The target, a LanC family lanthionine synthetase sequence from Streptococcus pneumoniae, possibly one domain of the protein: FQYSLLFGDAGYLWLLLHLFSISKNQYYLQLANVTAKKLIENYDTLEEIDFALGKSGVLLSLIKYYQFTNDNTLKTFIHNSIWGNLSLFPTKRYSQRKHFRL

The starting binder, a 121-residue nanobody: QVQLQESGGGLVQAGGSLRLSCAASGRTFSIIGMGWFRQAPGKEREFVAAILWEVGLTNYADSVKGRFTISRDNAKNTVYLQMNSLKPEDTAVYYCAAKVAESGGLLRAYWGQGTQVTVSS

The two are predicted to dock like this:
């Protein structure tokens, strides 16, 4: 559960964002960026889907991180994670039509 | 366990407006996001607009940006789609979709039955 909200990097990301909001120290935002990249890269490997241990908790932490950054790439990832398996974009391509990976 | 009910569809002339509504109901659930998709005759279902429930972050298909506005009422578990400057190519069945977290944190997707929007030239 190394990426989870309760025991892992998703919880760490929330802590880093809180420390940044209090201190305004860019170091915490830099650590948050590194942590968010790990969560994004490993999102599809998560077998659990719940808030505490799985995908839902990781997704909530990334949504929180987006509020601090307004990063359009992260917005696209979040959108794909919520909606990307619905039959929106199968025609192009393939690599299955994963809109937010265009 | 979650049911989605769309309303507000109908016939409108080009340049007109419609407002779609979709209410989520059922037992204990937390909405992650809600959105609208559409399917025109002979075409695949396509994304129109979505809103993240907690933060209100919106996303739109390029074909509707500037004309359509998605919004939500958290207290009513309802999402809205204000459709302005409608064109004949907006003619489709519009489907509401929700991604929800249920007991145990399971993420599930639900669809409404669809509401017809017809834009006459």
């Amino acid at each position: 559960f190394q990426y989870s909200l309760l025991f892992g990097d998703a919880g760490y990301l929330w802590l880093l964002l809180h420390l940044f909001s209090i201190s305004k120290n860019q170091y915490y935002l830099q650590l948050a960026n590194v942590t968010a990249k790990k969560l994004i890269e490993n999102y599809d490997t998560l077998e659990e889907i719940d808030f505490a241990l799985g995908k839902s908790g990781v997704l909530l932490s990334l949504i929180k991180y987006y509020q601090f950054t307004n990063d359009n790439t992260l917005k696209t990832f979040i959108h794909n994670s919520i909606w990307g398996n619905l039959s929106l974009f199968p025609t192009k391509r393939y690599s299955q039509r994963k809109h937010f990976r265009l | 366990q979650v049911q989605l009910q769309e309303s507000g569809g109908g016939l409108v002339q080009a340049g007109g407006s419609l407002r779609l509504s979709c209410a989520a109901s059922g037992r204990t659930f937390s909405i992650i996001g809600m959105g609208w998709f559409r399917q025109a005759p002979g075409k695949e279902r396509e994304f129109v607009a979505a809103i993240l429930w907690e933060v209100g972050l919106t996303n739109y298909a390029d074909s509707v940006k500037g004309r359509f506005t998605i919004s939500r009422d958290n207290a009513k578990n309802t999402v809205y789609l204000q459709m302005n400057s409608l064109k004949p190519e907006d003619t489709a069945v519009y489907y509401c979709a929700a991604k929800v977290a249920e007991s145990g944190g399971l993420l599930r997707a639900y669809w409404g039955q669809g509401t017809q929007v017809t834009v006459s030239s």

The site was largely helical. Target Ile82, Trp83 and Leu86 met the binder's framework and all three CDR loops, while target Ile63, Tyr66, Gln67, Lys75, Ile78 and His79 faced CDR2. CDR3 also reached target Ser56. Numbering is sequential along each chain, with no antibody scheme. All structures and binding changes were computed by a model, not measured. Each variant was built on the best design so far, the incumbent, and compared with it.

## Variant 1

With valine in place of Ile32, aspartate in place of Gly33, lysine in place of Thr58 and histidine in place of Ala97, the predicted interface became weaker. No reliable pose emerged. Binder Gly33 and Ala97 had both grazed target Trp83, so larger polar groups may have crowded that ring.

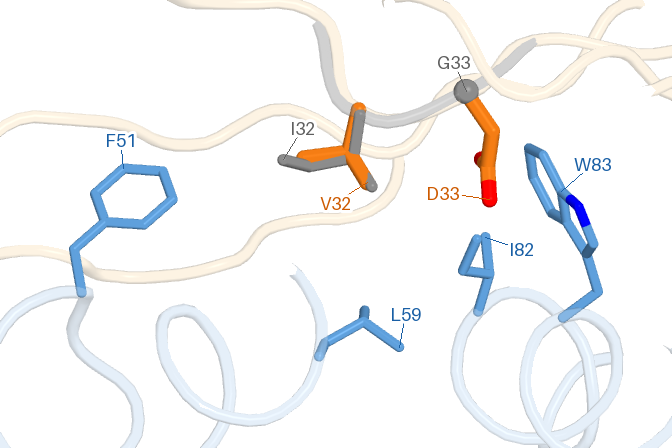
Valine in place of Ile32 and aspartate in place of Gly33 on the earlier pose, with old side chains gray, new ones orange, and target Phe51, Leu59, Ile82 and Trp83 blue. Throughout, dashed lines are the polar contacts of just the one model drawn; the discussion ignores those that don't recur across predictions.

## Variant 2

Glutamate in place of Gly33, leucine in place of Glu54, valine in place of Leu57 and glycine in place of Ala101 amounted to a predicted impairment. The pose was again uncertain. An acid beside target Trp83 was one possible cause; shortening the side chain against target Tyr66 and Lys75 was another.

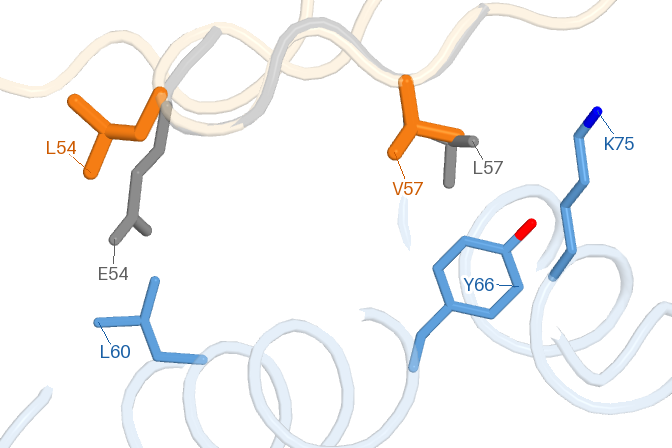
Valine in place of Leu57 and leucine in place of Glu54 on the earlier pose, with target Leu60, Tyr66 and Lys75.

## Variant 3

Methionine in place of Leu57, leucine in place of Ala101 and proline in place of both Ser103 and Leu106 pushed predicted binding sharply upward. In CDR2, the flexible Met57 kept target Tyr66 and Lys75 and reached Ile78. In CDR3, Leu101 found target Phe51 and Leu60, and Pro106 found target Ile49, where neither predecessor had a steady partner. The added hydrophobic burial plausibly outweighed a lost backbone hydrogen bond to target Ser56. All four edits were carried forward.

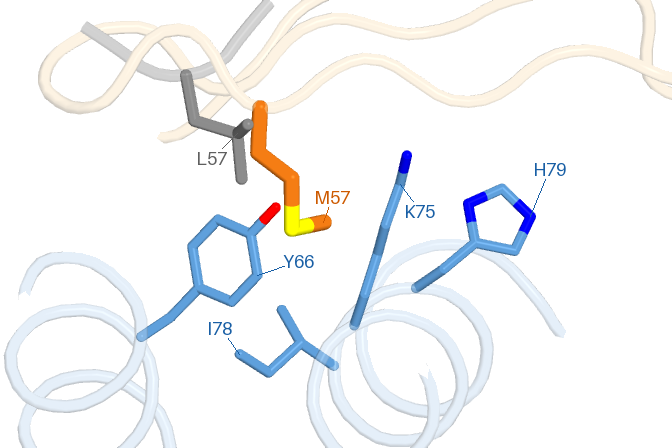
Methionine in place of Leu57, with target Tyr66, Lys75, Ile78 and His79.

## Variant 4

Asparagine in place of Gly104 was beneficial for modelled binding and was kept. Both residues only brushed target Asp50, so the contacts did not explain the gain. Replacing glycine may have steadied CDR3.

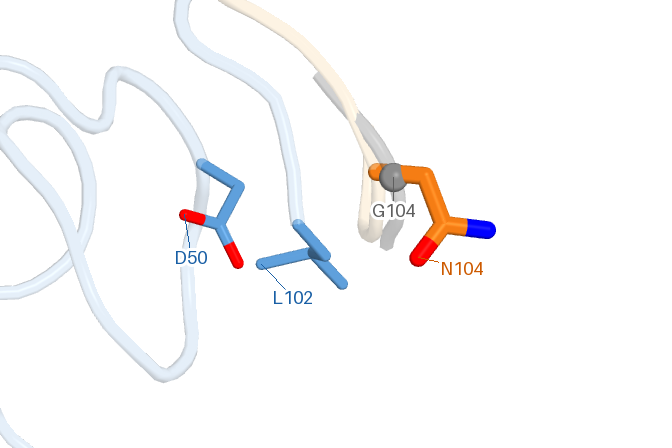
Asparagine in place of Gly104, with target Asp50 and Leu102.

## Variant 5

With glutamate in place of Thr58, the binder was predicted to rank alongside the incumbent. This position hydrogen-bonded to target Lys75 through its backbone, which either side chain allowed. New contacts elsewhere, with target His79 and Phe89, brought no clear advantage, and threonine stayed.

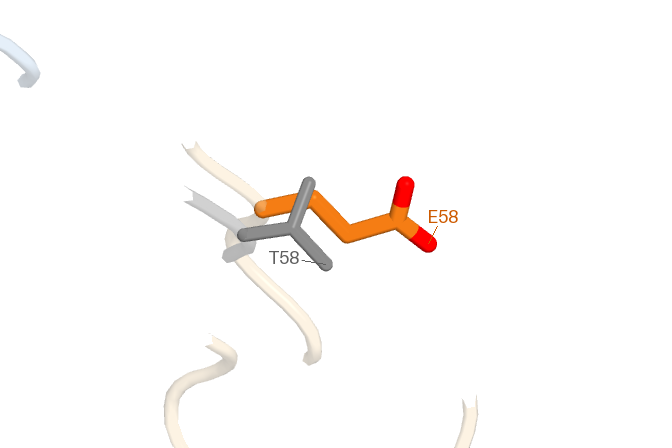
Glutamate in place of Thr58, with no target residue near enough to draw.

## Variant 6

Glutamine in place of Asn59 was worth a look, because it impaired predicted binding. Both amides rested against target His79, leaving the loss unexplained. The extra methylene may have positioned the amide less well.

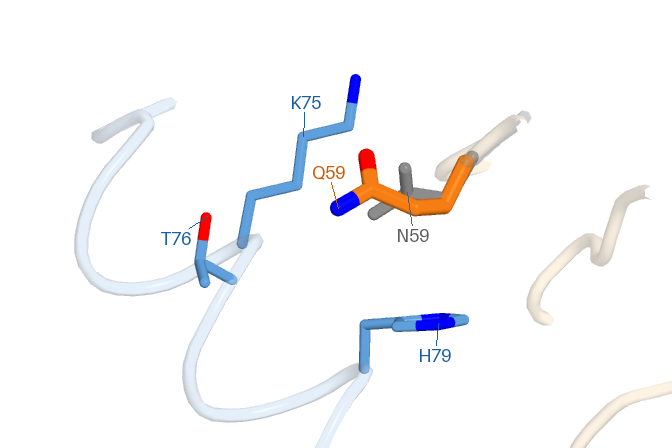
Glutamine in place of Asn59, with target Lys75, Thr76 and His79.

## Variant 7

With serine in place of Ile32, asparagine in place of Val55 and isoleucine in place of Pro103, the modelled interface became much weaker. Binder Ser32 lost light contacts with target Leu60, Ile63 and Ile82, and binder Asn55 kept target Gln67 but lost Ile63. Position 103 stayed peripheral. The two polar replacements probably covered this hydrophobic patch poorly.

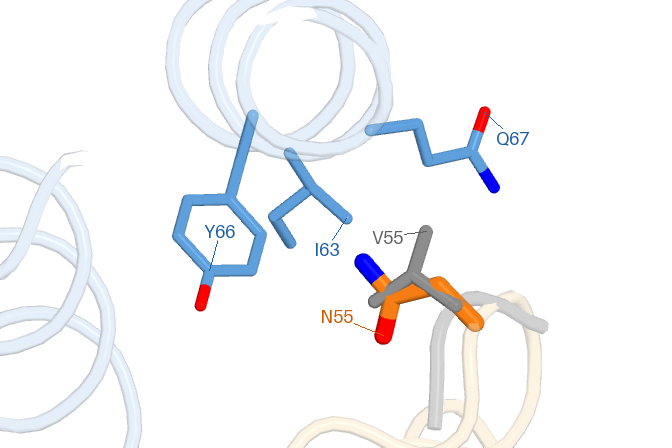
Asparagine in place of Val55, with target Ile63, Tyr66 and Gln67.

## Variant 8

Tyrosine in place of Thr58, valine in place of both Asn59 and Lys99, and methionine in place of Asn104 made for a predicted impairment. Binder Lys99 had hydrogen-bonded to the backbone of target Ile82 while lying against Ile82, Trp83 and Leu86. Valine, short and without a side-chain donor, lost the bond and target Leu86. The other edits and a shifted pose prevented assigning the loss to it alone.

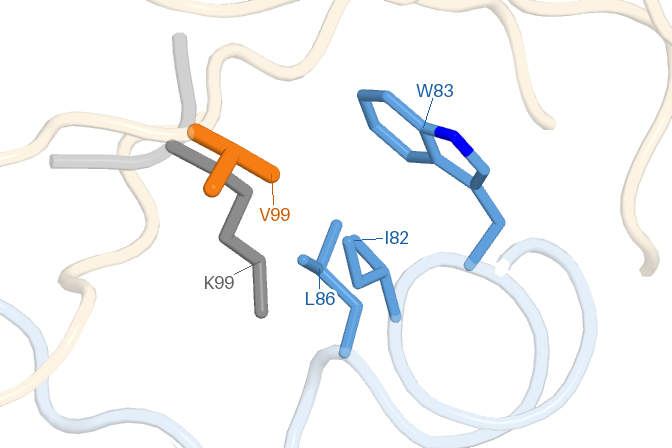
Valine in place of Lys99, with target Ile82, Trp83 and Leu86.

## Variant 9

Leucine in place of Ile32, glutamate in place of Met57 and tyrosine in place of Pro106 pushed computed binding sharply downward. Binder Glu57 gained a hydrogen bond to target Tyr66 and a salt bridge to Lys75, but lost Ile78. The binder shifted, and its Leu52 and Val55 left target Ile63. New polar bonds must repay the cost of shedding water, and these apparently could not also offset the disturbed packing.

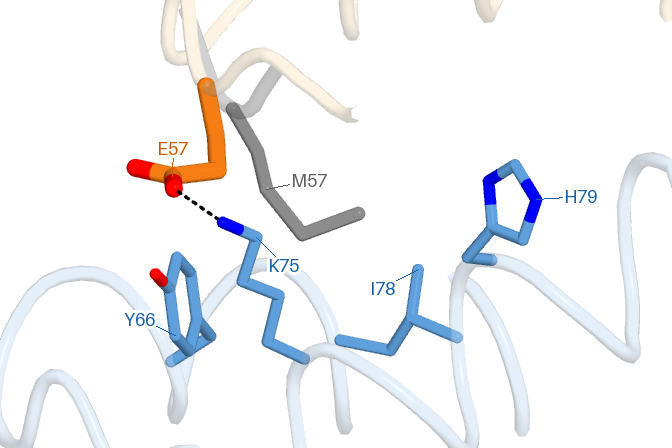
Glutamate in place of Met57, with target Tyr66, Lys75, Ile78 and His79.

## Variant 10

Alanine in place of Gly33, aspartate in place of Glu54 and proline in place of Gly56 were together beneficial for predicted binding. Alanine settled against target Ile82 and Trp83, plausibly filling a small gap with its methyl group. Binder Asp54 grazed target Gln67, while Pro56 had no steady partner and may have stiffened CDR2. All three were kept.

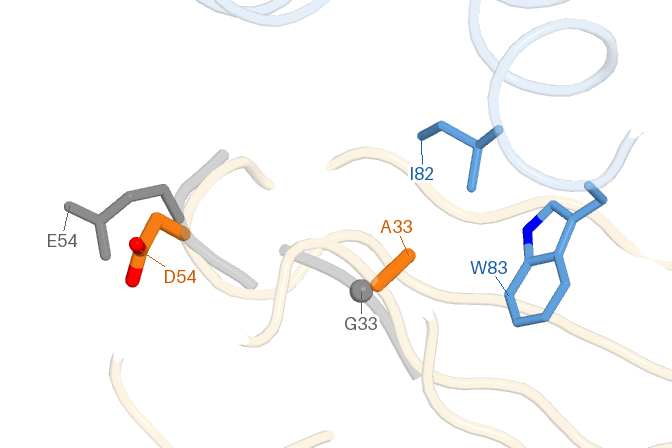
Alanine in place of Gly33 and aspartate in place of Glu54, with target Ile82 and Trp83.

## Variant 11

With isoleucine in place of Val55, the binder was expected to rank level with the incumbent. Both branched side chains met target Ile63, Tyr66 and Gln67. The extra carbon found no new partner, and valine stayed.

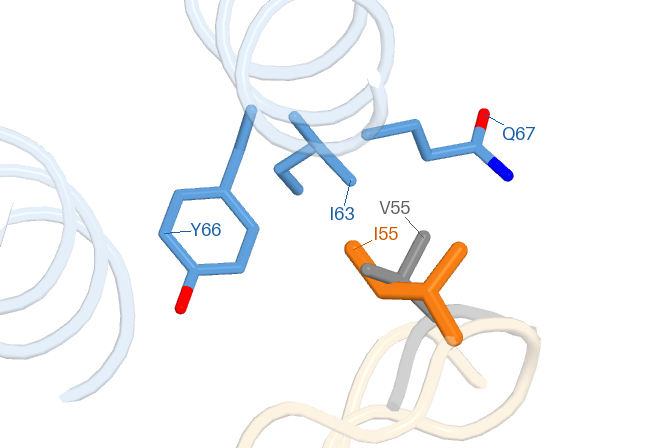
Isoleucine in place of Val55, with target Ile63, Tyr66 and Gln67.

## Variant 12

Glutamate in place of Asp54, leucine in place of both Met57 and Pro106, and glycine in place of Asn104 merited a look, because they impaired modelled binding. Binder Leu57 kept methionine's partners, but Leu106 only skimmed target Ile49, and the binder's unedited Leu101 lost target Phe51 and Leu60. Removing proline and restoring glycine may have loosened CDR3.

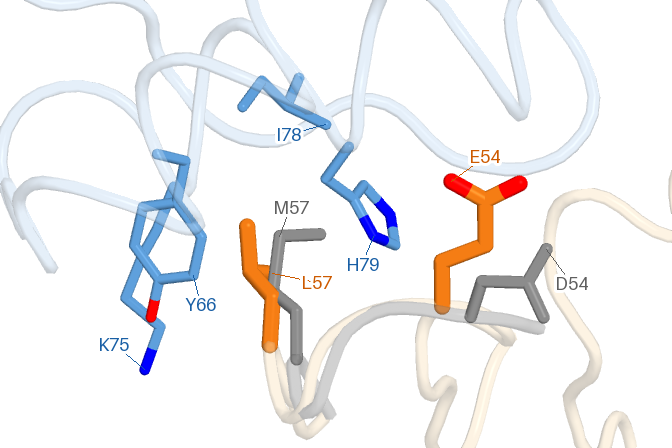
Leucine in place of Met57 and glutamate in place of Asp54, with target Tyr66, Lys75 and Ile78.

## Variant 13

With phenylalanine in place of Ala33 and tyrosine in place of both Asn59 and Pro103, the predicted interface became much weaker. There was no dependable pose to interpret. A ring may not have fitted where alanine had met target Ile82 and Trp83, though the tyrosines also replaced residues touching target His79, Phe89 and Phe51.

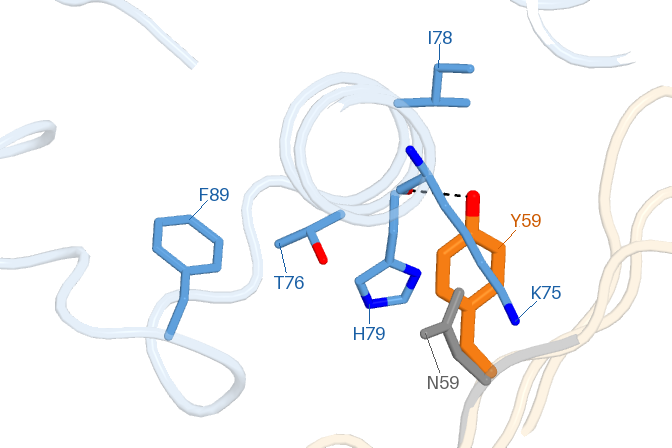
Tyrosine in place of Asn59, with target Lys75, His79 and Phe89.

## Variant 14

Threonine in place of Asn59, serine in place of Leu101, leucine in place of Pro103 and phenylalanine in place of Leu107 came to a predicted wash. Binder Ser101 gave up packing against target Phe51 and Leu60, and position 103 lost a backbone hydrogen bond to target Phe51. Meanwhile, binder Phe107 extended beyond target Ile82 to Ser56 and Leu59, and binder Thr59 hydrogen-bonded to target His79. Gains and losses may have cancelled, and the incumbent stayed.

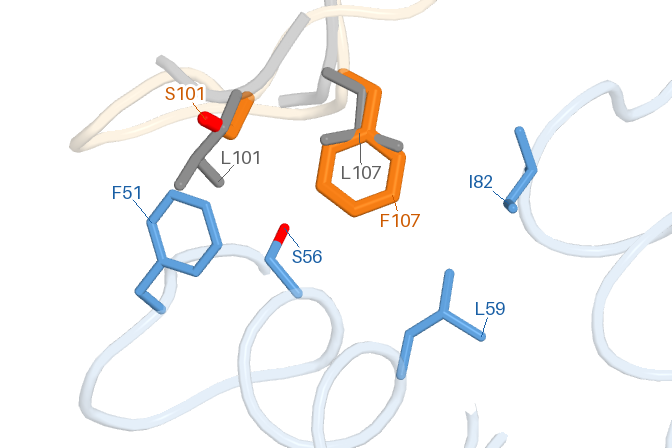
Phenylalanine in place of Leu107 and serine in place of Leu101, with the old binder laid onto the new pose beside target Phe51, Ser56, Leu59 and Ile82.

## Variant 15

Tyrosine in place of both Gly35 and Met57, asparagine in place of Gly105 and serine in place of Pro106 drove predicted binding far downward. The binder could not be placed reliably. Its Gly35 had lain close to target Trp83, and its Gly105 close to target Ile49, Asp50 and Ser56, so crowding was a possible cause.

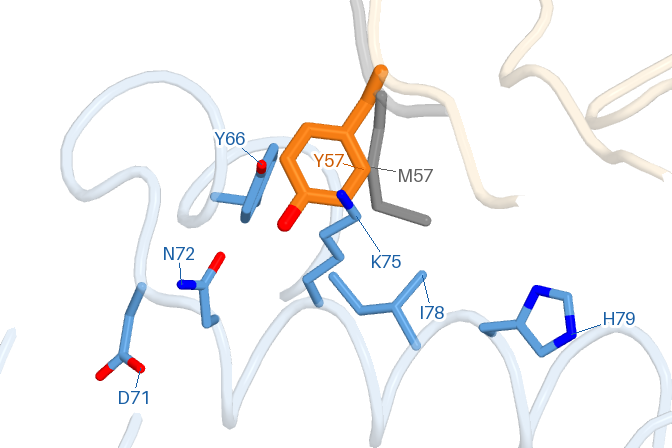
Tyrosine in place of Met57 on the earlier pose, with target Tyr66, Lys75, Ile78 and His79.

## Variant 16

Arginine in place of Ile31, valine in place of Ile32, aspartate in place of Ala50 and glutamate in place of Thr58 were beneficial for computed binding. Binder Asp50 kept alanine's packing against target Trp83 and added hydrogen bonds to target His79 and Trp83, whose ring NH groups can donate to a carboxylate. Binder Val32 sat more firmly on target Ile82, Arg31 had no steady contact, and Glu58 kept its backbone bond. The new hydrogen bonds were a plausible cause, though untested alone. All four edits were carried forward.

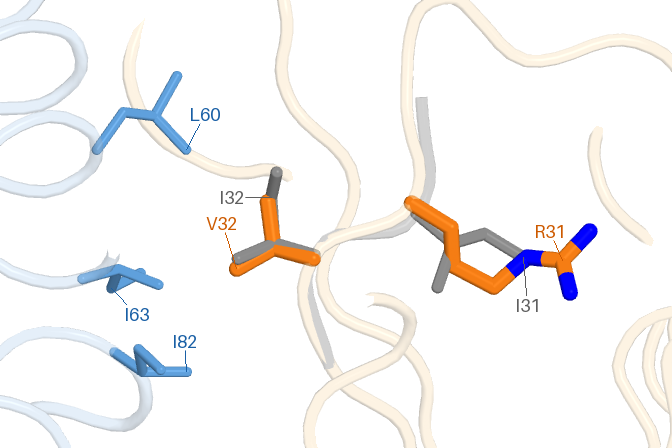
Valine in place of Ile32 and arginine in place of Ile31, with target Leu60, Ile63 and Ile82.

## Variant 17

With aspartate in place of Glu58, methionine in place of Ala97 and histidine in place of both Leu101 and Pro103, the binder was predicted to rank far below the incumbent. The more polar His101 kept target Phe51 but lost Leu60, while Met97 put more bulk against target Trp83. Binder Val32 lost target Ile82, and binder Phe47 lost target Ser87 and Phe89. New CDR3 hydrogen bonds apparently did not compensate.

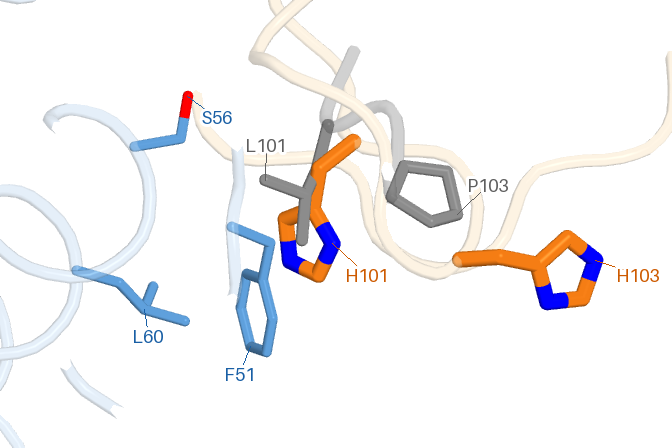
Histidine in place of Leu101 and Pro103, with target Phe51, Ser56 and Leu60.

## Variant 18

Alanine in place of binder Asp50, leucine in place of Met57, threonine in place of Glu58 and glycine in place of Asn104 deserved a look, because these reversions impaired predicted binding. The hydrogen bonds from position 50 to target His79 and Trp83 vanished, while the other three positions kept their partners. That suggested a role for aspartate, but the variant also removed Asn104, which had helped on its own.

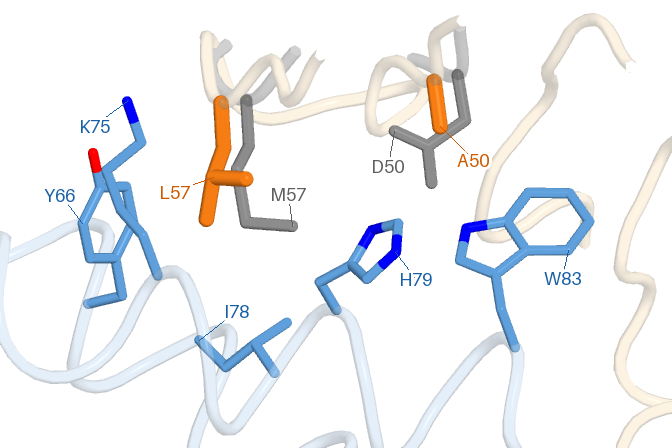
Leucine in place of Met57 and alanine in place of binder Asp50, with target Tyr66, Lys75, His79 and Trp83.

## Variant 19

With glutamate in place of Ala33, the modelled interface became much weaker. Glutamate lay against target Ile82 and Trp83 and hydrogen-bonded to Trp83, but binder Val32 and Leu52 both lost target Ile82. The long, charged side chain probably disturbed its neighbours and was costly to bury, consistent with the earlier variants carrying acids or phenylalanine here.

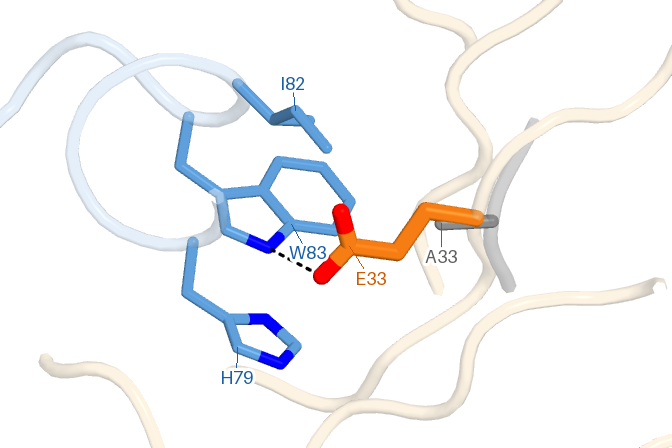
Glutamate in place of Ala33, with target His79, Ile82 and Trp83.

## What the predictions favored

The best design was variant 16, which included the edits of variants 3, 4 and 10. It had a confidently modelled interface and was predicted to bind far better than the start.

Its sequence: QVQLQESGGGLVQAGGSLRLSCAASGRTFSRVAMGWFRQAPGKEREFVADILWDVPMENYADSVKGRFTISRDNAKNTVYLQMNSLKPEDTAVYYCAAKVLEPNGPLRAYWGQGTQVTVSS

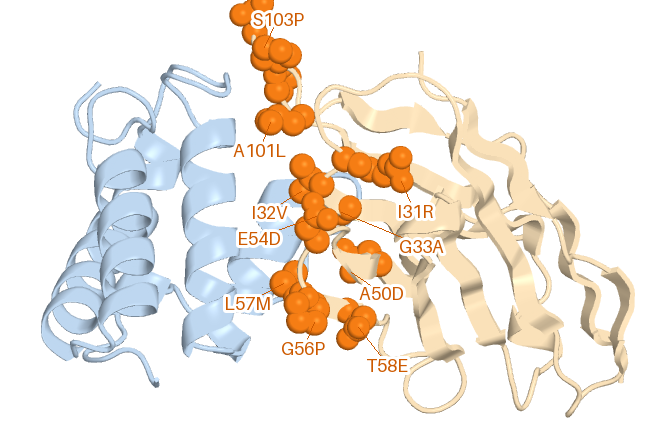
The final complex, with the target pale blue, the binder pale orange and side chains that differ from the start as orange spheres.

The predictions favored a close fit around target Ile82, Trp83 and Leu86. The binder's framework residues Phe37, Phe47 and Trp111, never edited, supplied aromatic packing on and beside this patch. The preferred design added a hydrophobic Val32, small alanines at 33 and 97, and Lys99 to reach the target backbone. Binder Asp50 provided an acceptor for target His79 and Trp83.

On either side, the predictions favored hydrophobic cover: valine or isoleucine at binder position 55 for target Ile63, binder Met57 for target Tyr66, Lys75 and Ile78, binder Leu101 for target Phe51 and Leu60, and binder Pro106 for target Ile49. Most of these preferences were inferred from grouped edits. Single edits favored asparagine over glycine at 104 and over glutamine at 59, while 58 accepted threonine or glutamate.

The clearest thing to avoid was a long, charged side chain at binder position 33. Grouped edits also argued against bulk at 33, 35 and 97, polar replacements at 32, 55 and 57, and shortening Lys99. New hydrogen bonds accompanied better predicted binding only when the surrounding hydrophobic packing largely survived.